The target is an Rrf2 family transcriptional regulator from a Chloroflexota bacterium; the sequence shown may be one domain of it.

Target sequence: MMKLSSTSDYGIRALVDLAQHDDGAPIPSAEIAERQGIPGSLAGQVLGRLRAAGFISSARGAQGGHQLALPPEDIRLDRVVEALEGPLTLADCLERGAQNGRASERCTGAAAQVRLWDDVRAAILTTLADRSIADLAAESALLGSPTGGRYQI

The binder is a small protein of 89 residues.

Starting design: SEREKLETEIQLWGDKIKFATGYLRRLQKNFKDTQEDLARLRRDGNGENAEEKIEEDEAELPILRFKIRRQKISVRAMKAELRRLLRQL

Backbone model:
Amino acid sequence: MMKLSSTSDYGIRALVDLAQHDDGAPIPSAEIAERQGIPGSLAGQVLGRLRAAGFISSARGAQGGHQLALPPEDIRLDRVVEALEGPLTLADCLERGAQNGRASERCTGAAAQVRLWDDVRAAILTTLADRSIADLAAESALLGSPTGGRYQI
Amino acid sequence: SEREKLETEIQLWGDKIKFATGYLRRLQKNFKDTQEDLARLRRDGNGENAEEKIEEDEAELPILRFKIRRQKISVRAMKAELRRLLRQL
Repeated sequence: MMKLSSTSDYGIRALVDLAQHDDGAPIPSAEIAERQGIPGSLAGQVLGRLRAAGFISSARGAQGGHQLALPPEDIRLDRVVEALEGPLTLADCLERGAQNGRASERCTGAAAQVRLWDDVRAAILTTLADRSIADLAAESALLGSPTGGRYQI
Repeated sequence: SEREKLETEIQLWGDKIKFATGYLRRLQKNFKDTQEDLARLRRDGNGENAEEKIEEDEAELPILRFKIRRQKISVRAMKAELRRLLRQL
């Protein structure tokens, strides 16, 4: 089964946490990381990337922390994944282009497989685009507490 | 069962409305806090940073007002969808 990178997985967990615990005050990185099972060494990087992409805002200082910058129902999963992973591609030869004849020949000889992987990519993005952070936060609440490694959904 | 699927969907919409409403309340608190900060700065502001903070607060208020209006519309629409689902129960 395909697996999102740890950055995307942790980024989505952080956004769900912020949606579920928004009580008006910014939430410190340590609280998000503890609740969501995000390694502390990665939490700052993940939250920094979410801030750079415009999904969260952050405040410094003793009263500092993070908050959603958009309504949770407006934060689409395809946008989050693209911001954290960059453009998704499953076929290496399309990404590299035809710099040399050998690369072009590999793409030509595997054209059916390249098309297959593009179809898979499109299906993944379509599925993600139908869901928001609000959807995941509600589904997570319904299915019980998300504990760091308890569920893979 | 069809009824269980409907009840699950109703629960999911209820939670989504809860999260959207939480975001709205935070926007409203931020707006009120910014208004109070601006009033204090205009009344009591002294020092080189007061003018800059006043400009920041003045710029923030219309942004927050727009976001609050949009969020109220979103919450209202979500509540209408929940009411539609409840009528099917």

Two binder helices meet the target. On the first, Leu12, Asp15, Lys16 and Phe19 lie along a target helix, touching residues between Ala134 and Leu142. Lys16 forms a salt bridge with target Asp135, and Phe19 also reaches target Ala19 and Gln20. Further along, Tyr23 packs against target Ala69 to Pro72 and hydrogen-bonds to the backbone of Ala69, while Arg26 pairs with target Asp22 and hydrogen-bonds to Gln67 and the backbone of Leu68. On the second helix, Arg70, Gln71, Ser74 and Met78 sit near target Pro71, Glu73 and Asp74.

All structures and outcomes here are computed by a model; none is measured in the laboratory. Each candidate is compared with the baseline, the best design so far, and replaces it only if it is predicted to be better.

Candidate 1: Tyr23 to Arg

What happens when the aromatic residue at position 23 of the first helix becomes a long, positively charged one?

Prediction: the change is expected to hurt, by a large margin, and the baseline stays. Tyr23 packs on target Ala69, Leu70, Pro71 and Pro72 and hydrogen-bonds to the backbone of Ala69. With Arg23 the model settles on no reliable placement, so there are no new contacts to read. A likely reason is that a charged side chain is a poor substitute for an aromatic ring against this largely nonpolar patch.

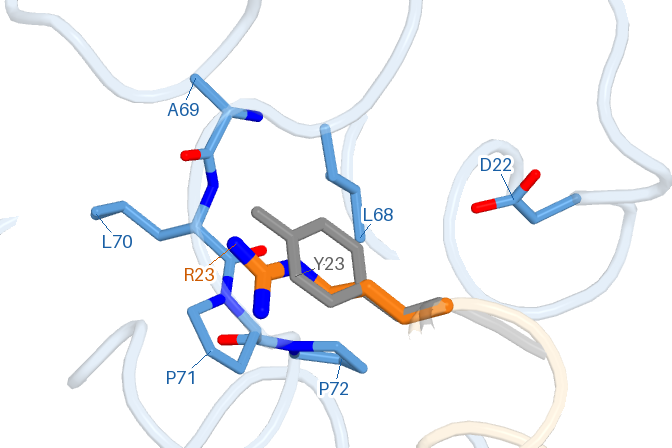
Binder Tyr23 to Arg, laid onto the earlier design's pose, with target Asp22, Leu68, Ala69, Leu70, Pro71 and Pro72; the old side chain is gray, the new one orange and the target blue. Throughout, dashed lines are the polar contacts of just the one model drawn; the text goes by what most predictions agree on, which may be fewer bonds.

Candidate 2: Gly22 to Asp

Next door, can the first helix take an acidic side chain in place of glycine?

Prediction: binding is sharply reduced, and the baseline is kept. Gly22 makes only slight contact with target Asp22, which happens to share its number. The binding pose becomes uncertain after the change. Placing one negative charge near another may be the cause, since like charges repel.

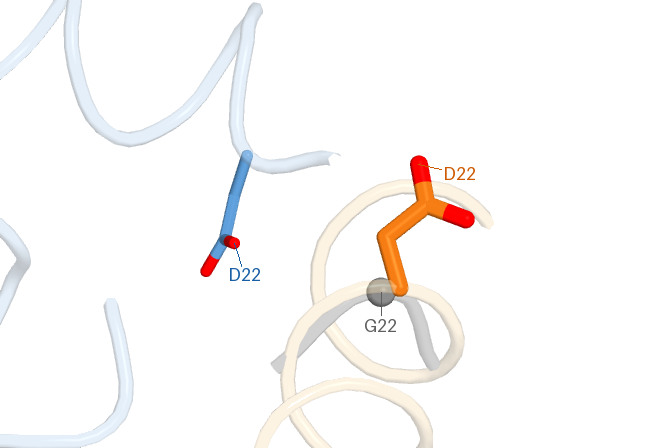
Binder Gly22 to Asp, laid onto the earlier design's pose, with target Asp22.

Candidate 3: Leu12 to Ser, Phe19 to Tyr, Gln71 to Tyr

Three positions change together, two on the first helix and one on the second. Does the interface tolerate it?

Prediction: the combined effect is strongly negative, so the baseline does not move. Leu12 packs on target Ala138, Glu139 and Leu142; Phe19 on Ala19, Gln20, Ala137 and Ala138; Gln71 touches Pro71 and hydrogen-bonds to Glu73. The model no longer docks the candidate with confidence. Shrinking Leu12 to a small polar residue plausibly costs nonpolar contact, but the three changes cannot be separated.

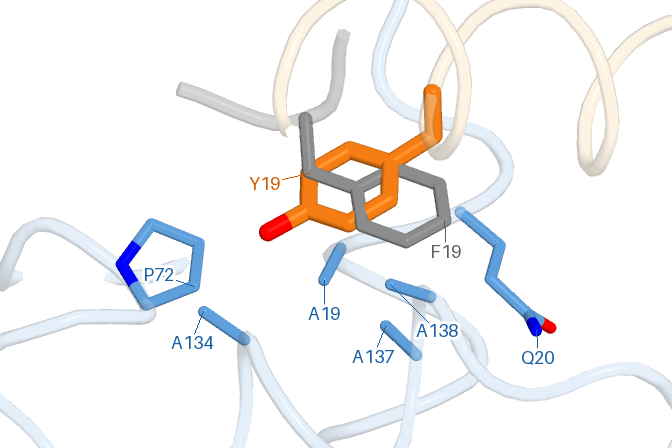
Binder Phe19 to Tyr, with target Ala19, Gln20, Pro72, Ala134, Ala137 and Ala138.

Candidate 4: Tyr23 to Phe, Arg26 to Gln, Lys67 to Gly

Here Tyr23 keeps its ring but loses its hydroxyl, Arg26 loses its charge, and Lys67 on the second helix loses its side chain. Is this trio acceptable?

Prediction: it is expected to hurt badly, and the baseline remains. Tyr23 and Arg26 both bond to the target in the baseline, Arg26 through a salt bridge with target Asp22 among other contacts, whereas Lys67 has no lasting contact. No dependable pose emerges. Phe cannot make the hydroxyl's hydrogen bond and Gln cannot form a salt bridge, so lost polar contacts are a reasonable suspicion, though no single change can be blamed.

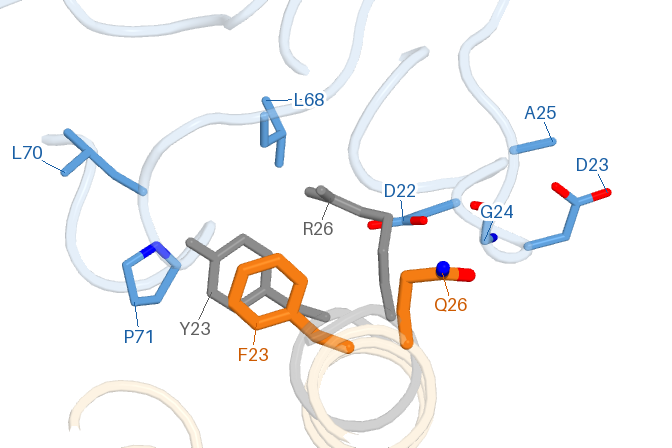
Binder Tyr23 to Phe and Arg26 to Gln, laid onto the earlier design's pose, with target Asp22, Asp23, Gly24, Ala25, Leu68, Leu70 and Pro71.

Candidate 5: Lys16 to Val, Tyr23 to Leu, Arg70 to Tyr

What if two positive charges and one aromatic ring are given up at once?

Prediction: binding is again greatly reduced, leaving the baseline in place. Lys16 pairs with target Asp135, Arg70 pairs with target Asp74, and Tyr23 covers the stretch from Ala69 to Pro72. The candidate has no trustworthy pose. Both salt bridges depend on charges that Val and Tyr lack, which may contribute, but the shares of the three changes are unknown.

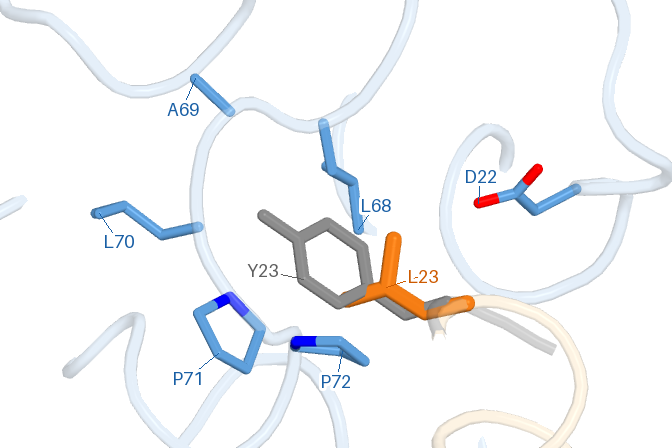
Binder Tyr23 to Leu, laid onto the earlier design's pose, with target Asp22, Leu68, Ala69, Leu70, Pro71 and Pro72.

Candidate 6: Tyr23 to Trp

Position 23 now receives a larger aromatic residue, with nothing else altered. Is bigger better?

Prediction: binding is reduced, though less drastically than with Arg23, and the baseline holds. Trp23 still packs on target Ala69, Leu70 and Pro71 and adds Leu68, but it loses Pro72 and the hydrogen bond to the backbone of Ala69. Elsewhere, Arg26 no longer packs on target Asp22 and Gly24, Ser74 loses its hydrogen bond to Glu73, and Phe19 gains Ala134. The extra bulk probably fits at the expense of neighboring contacts.

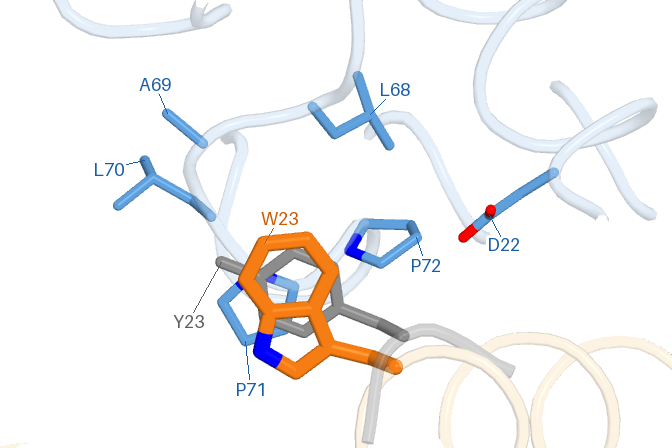
Binder Tyr23 to Trp, with target Asp22, Leu68, Ala69, Leu70, Pro71 and Pro72.

Candidate 7: Lys16 to Ile

Can a greasy side chain replace the lysine in the middle of the first helix?

Prediction: the effect is strongly negative, and the baseline is unchanged. Lys16 packs on target Ala134 and Asp135 and forms a salt bridge with Asp135. With Ile16 the model finds no convincing pose. This change stands alone, so the loss belongs to position 16; the likely reason is that Ile has no charge to offer the aspartate.

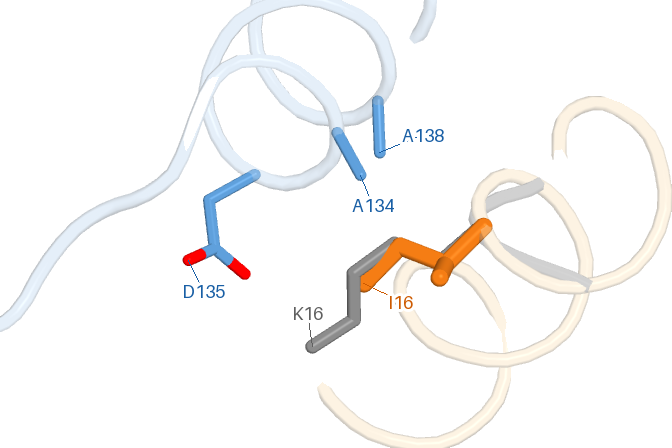
Binder Lys16 to Ile, laid onto the earlier design's pose, with target Ala134, Asp135 and Ala138.

Candidate 8: Thr8 to Ile

Nearer the start of the first helix, does a more hydrophobic residue add anything?

Prediction: binding is essentially unchanged, so the baseline carries on. Thr8 only grazes target Leu142, and Ile8 does the same. With so little contact before or after, a flat result is unsurprising.

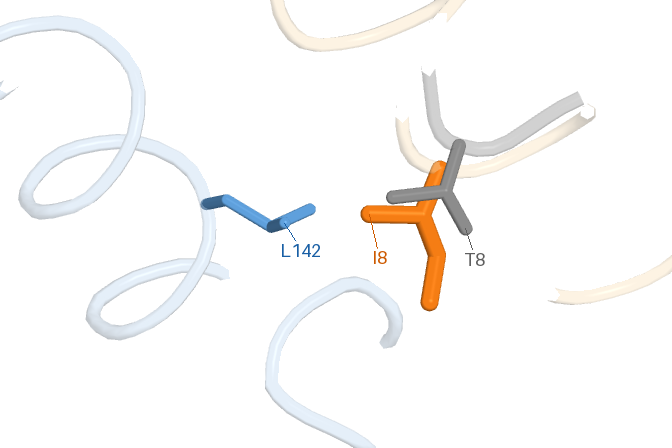
Binder Thr8 to Ile, with target Leu142.

Candidate 9: Asp15 to Ile

At position 15 of the first helix, an acidic residue gives way to a branched hydrophobic one. Which does the target prefer?

Prediction: the change is expected to help, and this candidate becomes the new baseline. Asp15 packs on target Ala138 alone, while Ile15 reaches Ala138, Ala141 and Leu142. The neighbors are nonpolar, so a nonpolar side chain plausibly suits them better than a charged one.

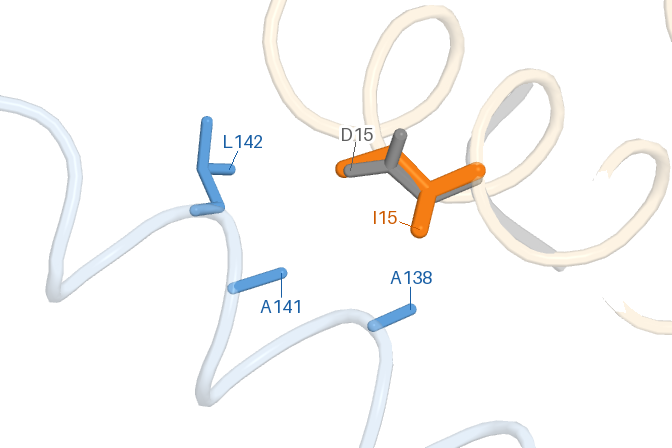
Binder Asp15 to Ile, with target Ala138, Ala141 and Leu142.

Candidate 10: Ser74 to Lys

With Ile15 in place, does a long basic side chain on the second helix improve on serine?

Prediction: the predicted effect is close to nil, and the baseline keeps Ser74. The serine hydrogen-bonds to target Glu73; Lys74 packs on Glu73 and forms salt bridges with both Glu73 and Asp74. The charges match well on paper, yet the contacts do not show why the gain fails to register.

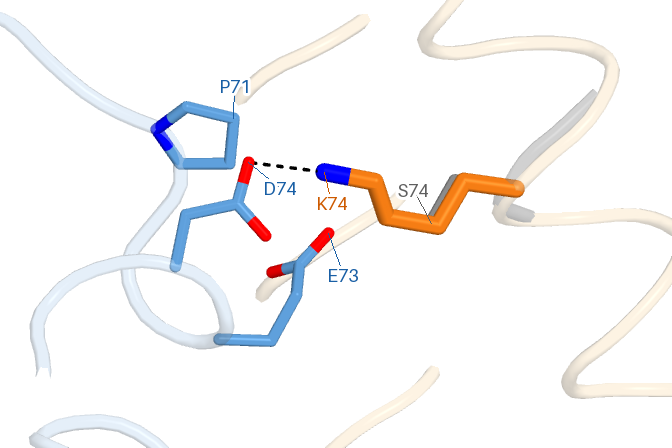
Binder Ser74 to Lys, with target Pro71, Glu73 and Asp74.

Candidate 11: Tyr23 to Phe, Arg26 to Asn, Gln71 to Asn

Three polar side chains are trimmed or shortened together. How much does the interface depend on them?

Prediction: binding is reduced, and the baseline stands. Phe23 keeps all the packing of Tyr23, from target Leu68 to Pro72, but not the hydrogen bond to the backbone of Ala69. Asn26 keeps only a hydrogen bond to target Asp22, giving up the salt bridge and the packing on Gly24 and Gln67. Asn71 hardly meets Pro71 and loses its bond to Glu73. The fall fits this loss of polar contacts, but it cannot be divided among the changes.

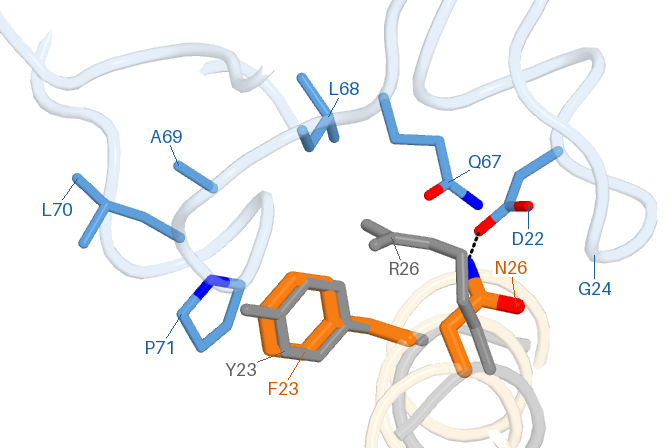
Binder Tyr23 to Phe and Arg26 to Asn, with target Asp22, Gly24, Gln67, Leu68, Ala69, Leu70 and Pro71.

Candidate 12: Ile15 to Tyr, Gly22 to Asp, Ser74 to Lys

Two changes seen before, at positions 22 and 74, return alongside an aromatic residue at position 15. What does the trio do?

Prediction: binding is improved, and all three changes pass into the new baseline. Tyr15 packs on the same target residues as Ile15: Ala138, Ala141 and Leu142. Asp22 is only marginally in contact with target Asp22, and Lys74 again pairs with Glu73 and Asp74. Lys74 alone made no clear difference, and Asp22 alone did badly in the starting design, so the gain may come from Tyr15 or from the combination. The contacts do not settle it.

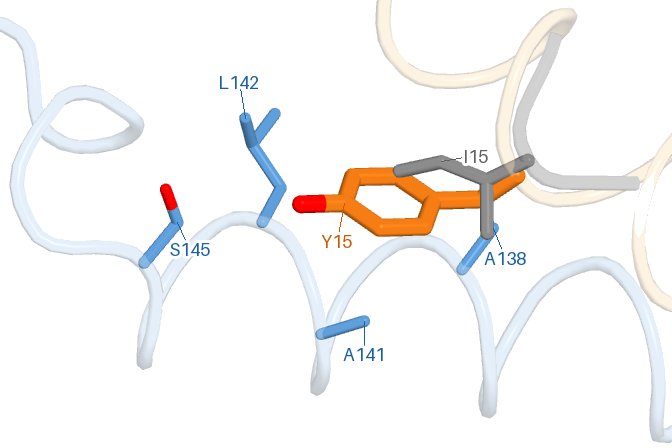
Binder Ile15 to Tyr, with target Ala138, Ala141, Leu142 and Ser145.

Candidate 13: Leu12 to Tyr, Tyr15 to Arg, Phe19 to Leu

Three neighbors on the first helix exchange their character. Does the surface still fit?

Prediction: the candidate is expected to be far worse, and the baseline stays. Surprisingly, much of the contact survives. Tyr12 keeps the neighbors of Leu12 and adds packing and a hydrogen bond to target Asp135, while Arg15 touches the same three residues as Tyr15. Leu19, however, loses Gln20 and Ala138 while gaining Ala134, and Tyr23 no longer packs on Ala69. Losing the ring at position 19 may matter, but the contacts alone do not account for so large a drop.

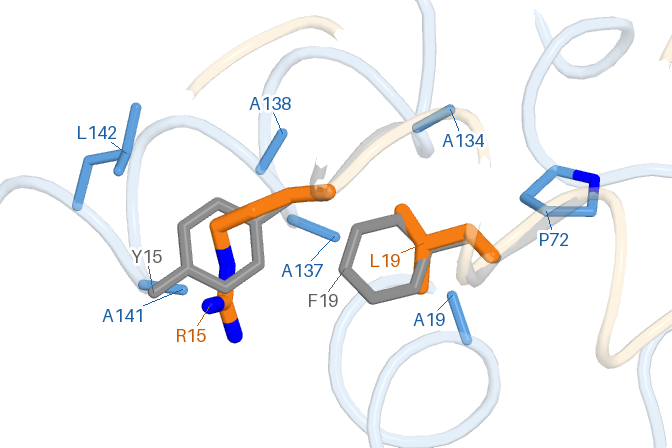
Binder Phe19 to Leu and Tyr15 to Arg, with target Ala19, Pro72, Ala134, Ala137, Ala138, Ala141 and Leu142.

Candidate 14: Glu4 to Tyr

Can an aromatic residue near the start of the first helix find something to hold?

Prediction: no real difference is expected, and the baseline is retained. Neither Glu4 nor Tyr4 makes a lasting contact with the target, which fits the neutral result.

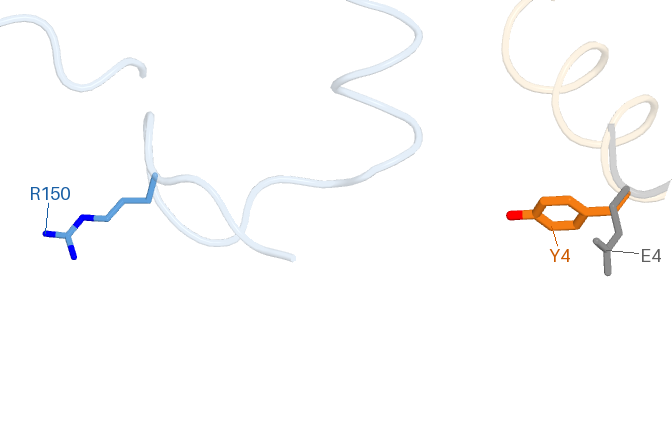
Binder Glu4 to Tyr, with target Arg150.

Candidate 15: Glu7 to His, Gln11 to His, Lys16 to Arg

Position 16 changes again, this time to another basic residue, with two histidines placed before it. Does that matter?

Prediction: binding holds level, so the baseline does not change. Position 7 stays clear of the target, and His11 packs on target Leu142 just as Gln11 does. Arg16 preserves the salt bridge with Asp135, though not the packing on Ala134 and Asp135. Keeping the positive charge is the likely reason that this version of position 16 is tolerated.

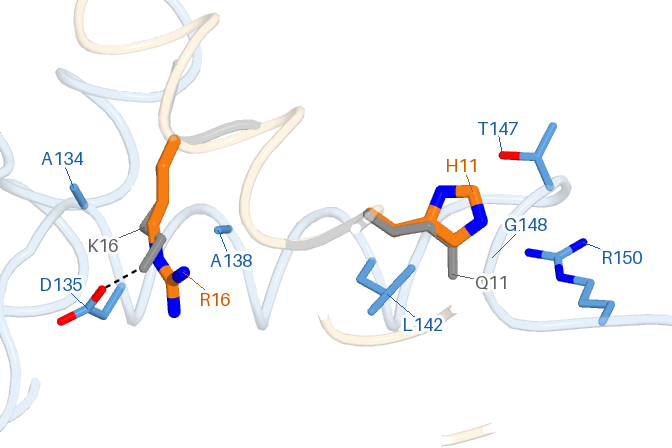
Binder Gln11 to His and Lys16 to Arg, with target Ala134, Asp135, Ala138, Leu142, Thr147, Gly148 and Arg150.

Candidate 16: Gly14 to Ile

Does a bulky hydrophobic residue at position 14 of the first helix change the picture?

Prediction: the outcome is neutral, and the baseline remains. Position 14 has no lasting contact with the target either way, so the added side chain gains nothing visible at the interface.

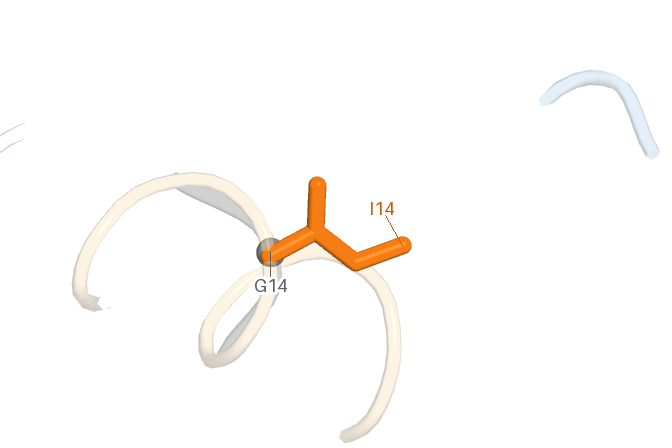
Binder Gly14 to Ile; no target residue is close enough to be drawn.

Candidate 17: Phe66 to Arg, Ile73 to Arg, Lys74 to Ser

On the second helix, two hydrophobic residues become basic and Lys74 reverts to serine. Is anything lost?

Prediction: binding is about the same, and the baseline is kept. Positions 66 and 73 have no steady contact before or after. Ser74 returns to a hydrogen bond with target Glu73 and gives up the salt bridges, while Arg70 regains one with Asp74. That exchange of one positive partner for another may explain the balance.

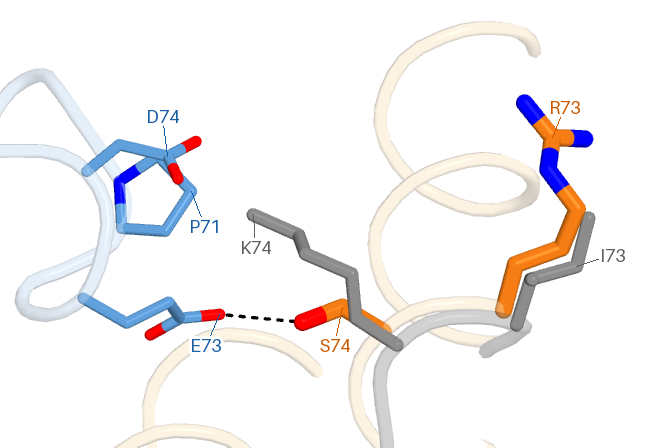
Binder Lys74 to Ser and Ile73 to Arg, with target Pro71, Glu73 and Asp74.

The best design overall is candidate 12, predicted to be far better than the starting design. It carries Tyr15, Asp22 and Lys74.

Final design: SEREKLETEIQLWGYKIKFATDYLRRLQKNFKDTQEDLARLRRDGNGENAEEKIEEDEAELPILRFKIRRQKIKVRAMKAELRRLLRQL

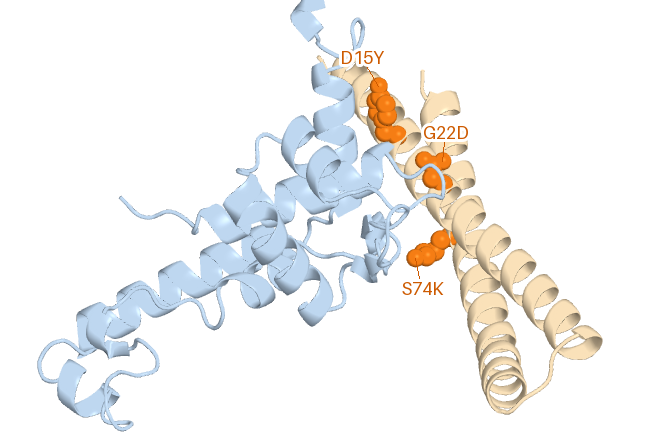
The whole final complex, with the target in pale blue, the binder in pale orange, and the side chains that differ from the start as orange spheres.

What this target wants from a binder

The predictions favor a first helix that matches a mostly nonpolar surface and places its charges precisely. Position 15, facing target Ala138, Ala141 and Leu142, favors a hydrophobic side chain: Ile alone improves on Asp, and Tyr appears in the best design, though its own share is not isolated. Position 16 needs a positive charge for target Asp135. Ile alone fails there, whereas Arg is tolerated.

Position 23 favors Tyr, which combines an aromatic face with a hydrogen bond to the backbone of target Ala69. Arg and Trp each do worse alone, while Phe and Leu appear only in losing combinations. Leu12, Phe19, Arg26 and Gln71 are best left alone, a more tentative lesson because their replacements are always tested in groups.

On the second helix, a basic residue near target Glu73 and Asp74 is reasonable, but Ser and Lys at position 74 score alike. Avoid putting an acid at position 22 on its own in the starting design; it is accepted later only in company. Changes that stay clear of the target, such as those at positions 4 and 14, bring no predicted benefit, so effort is better spent where the binder already touches.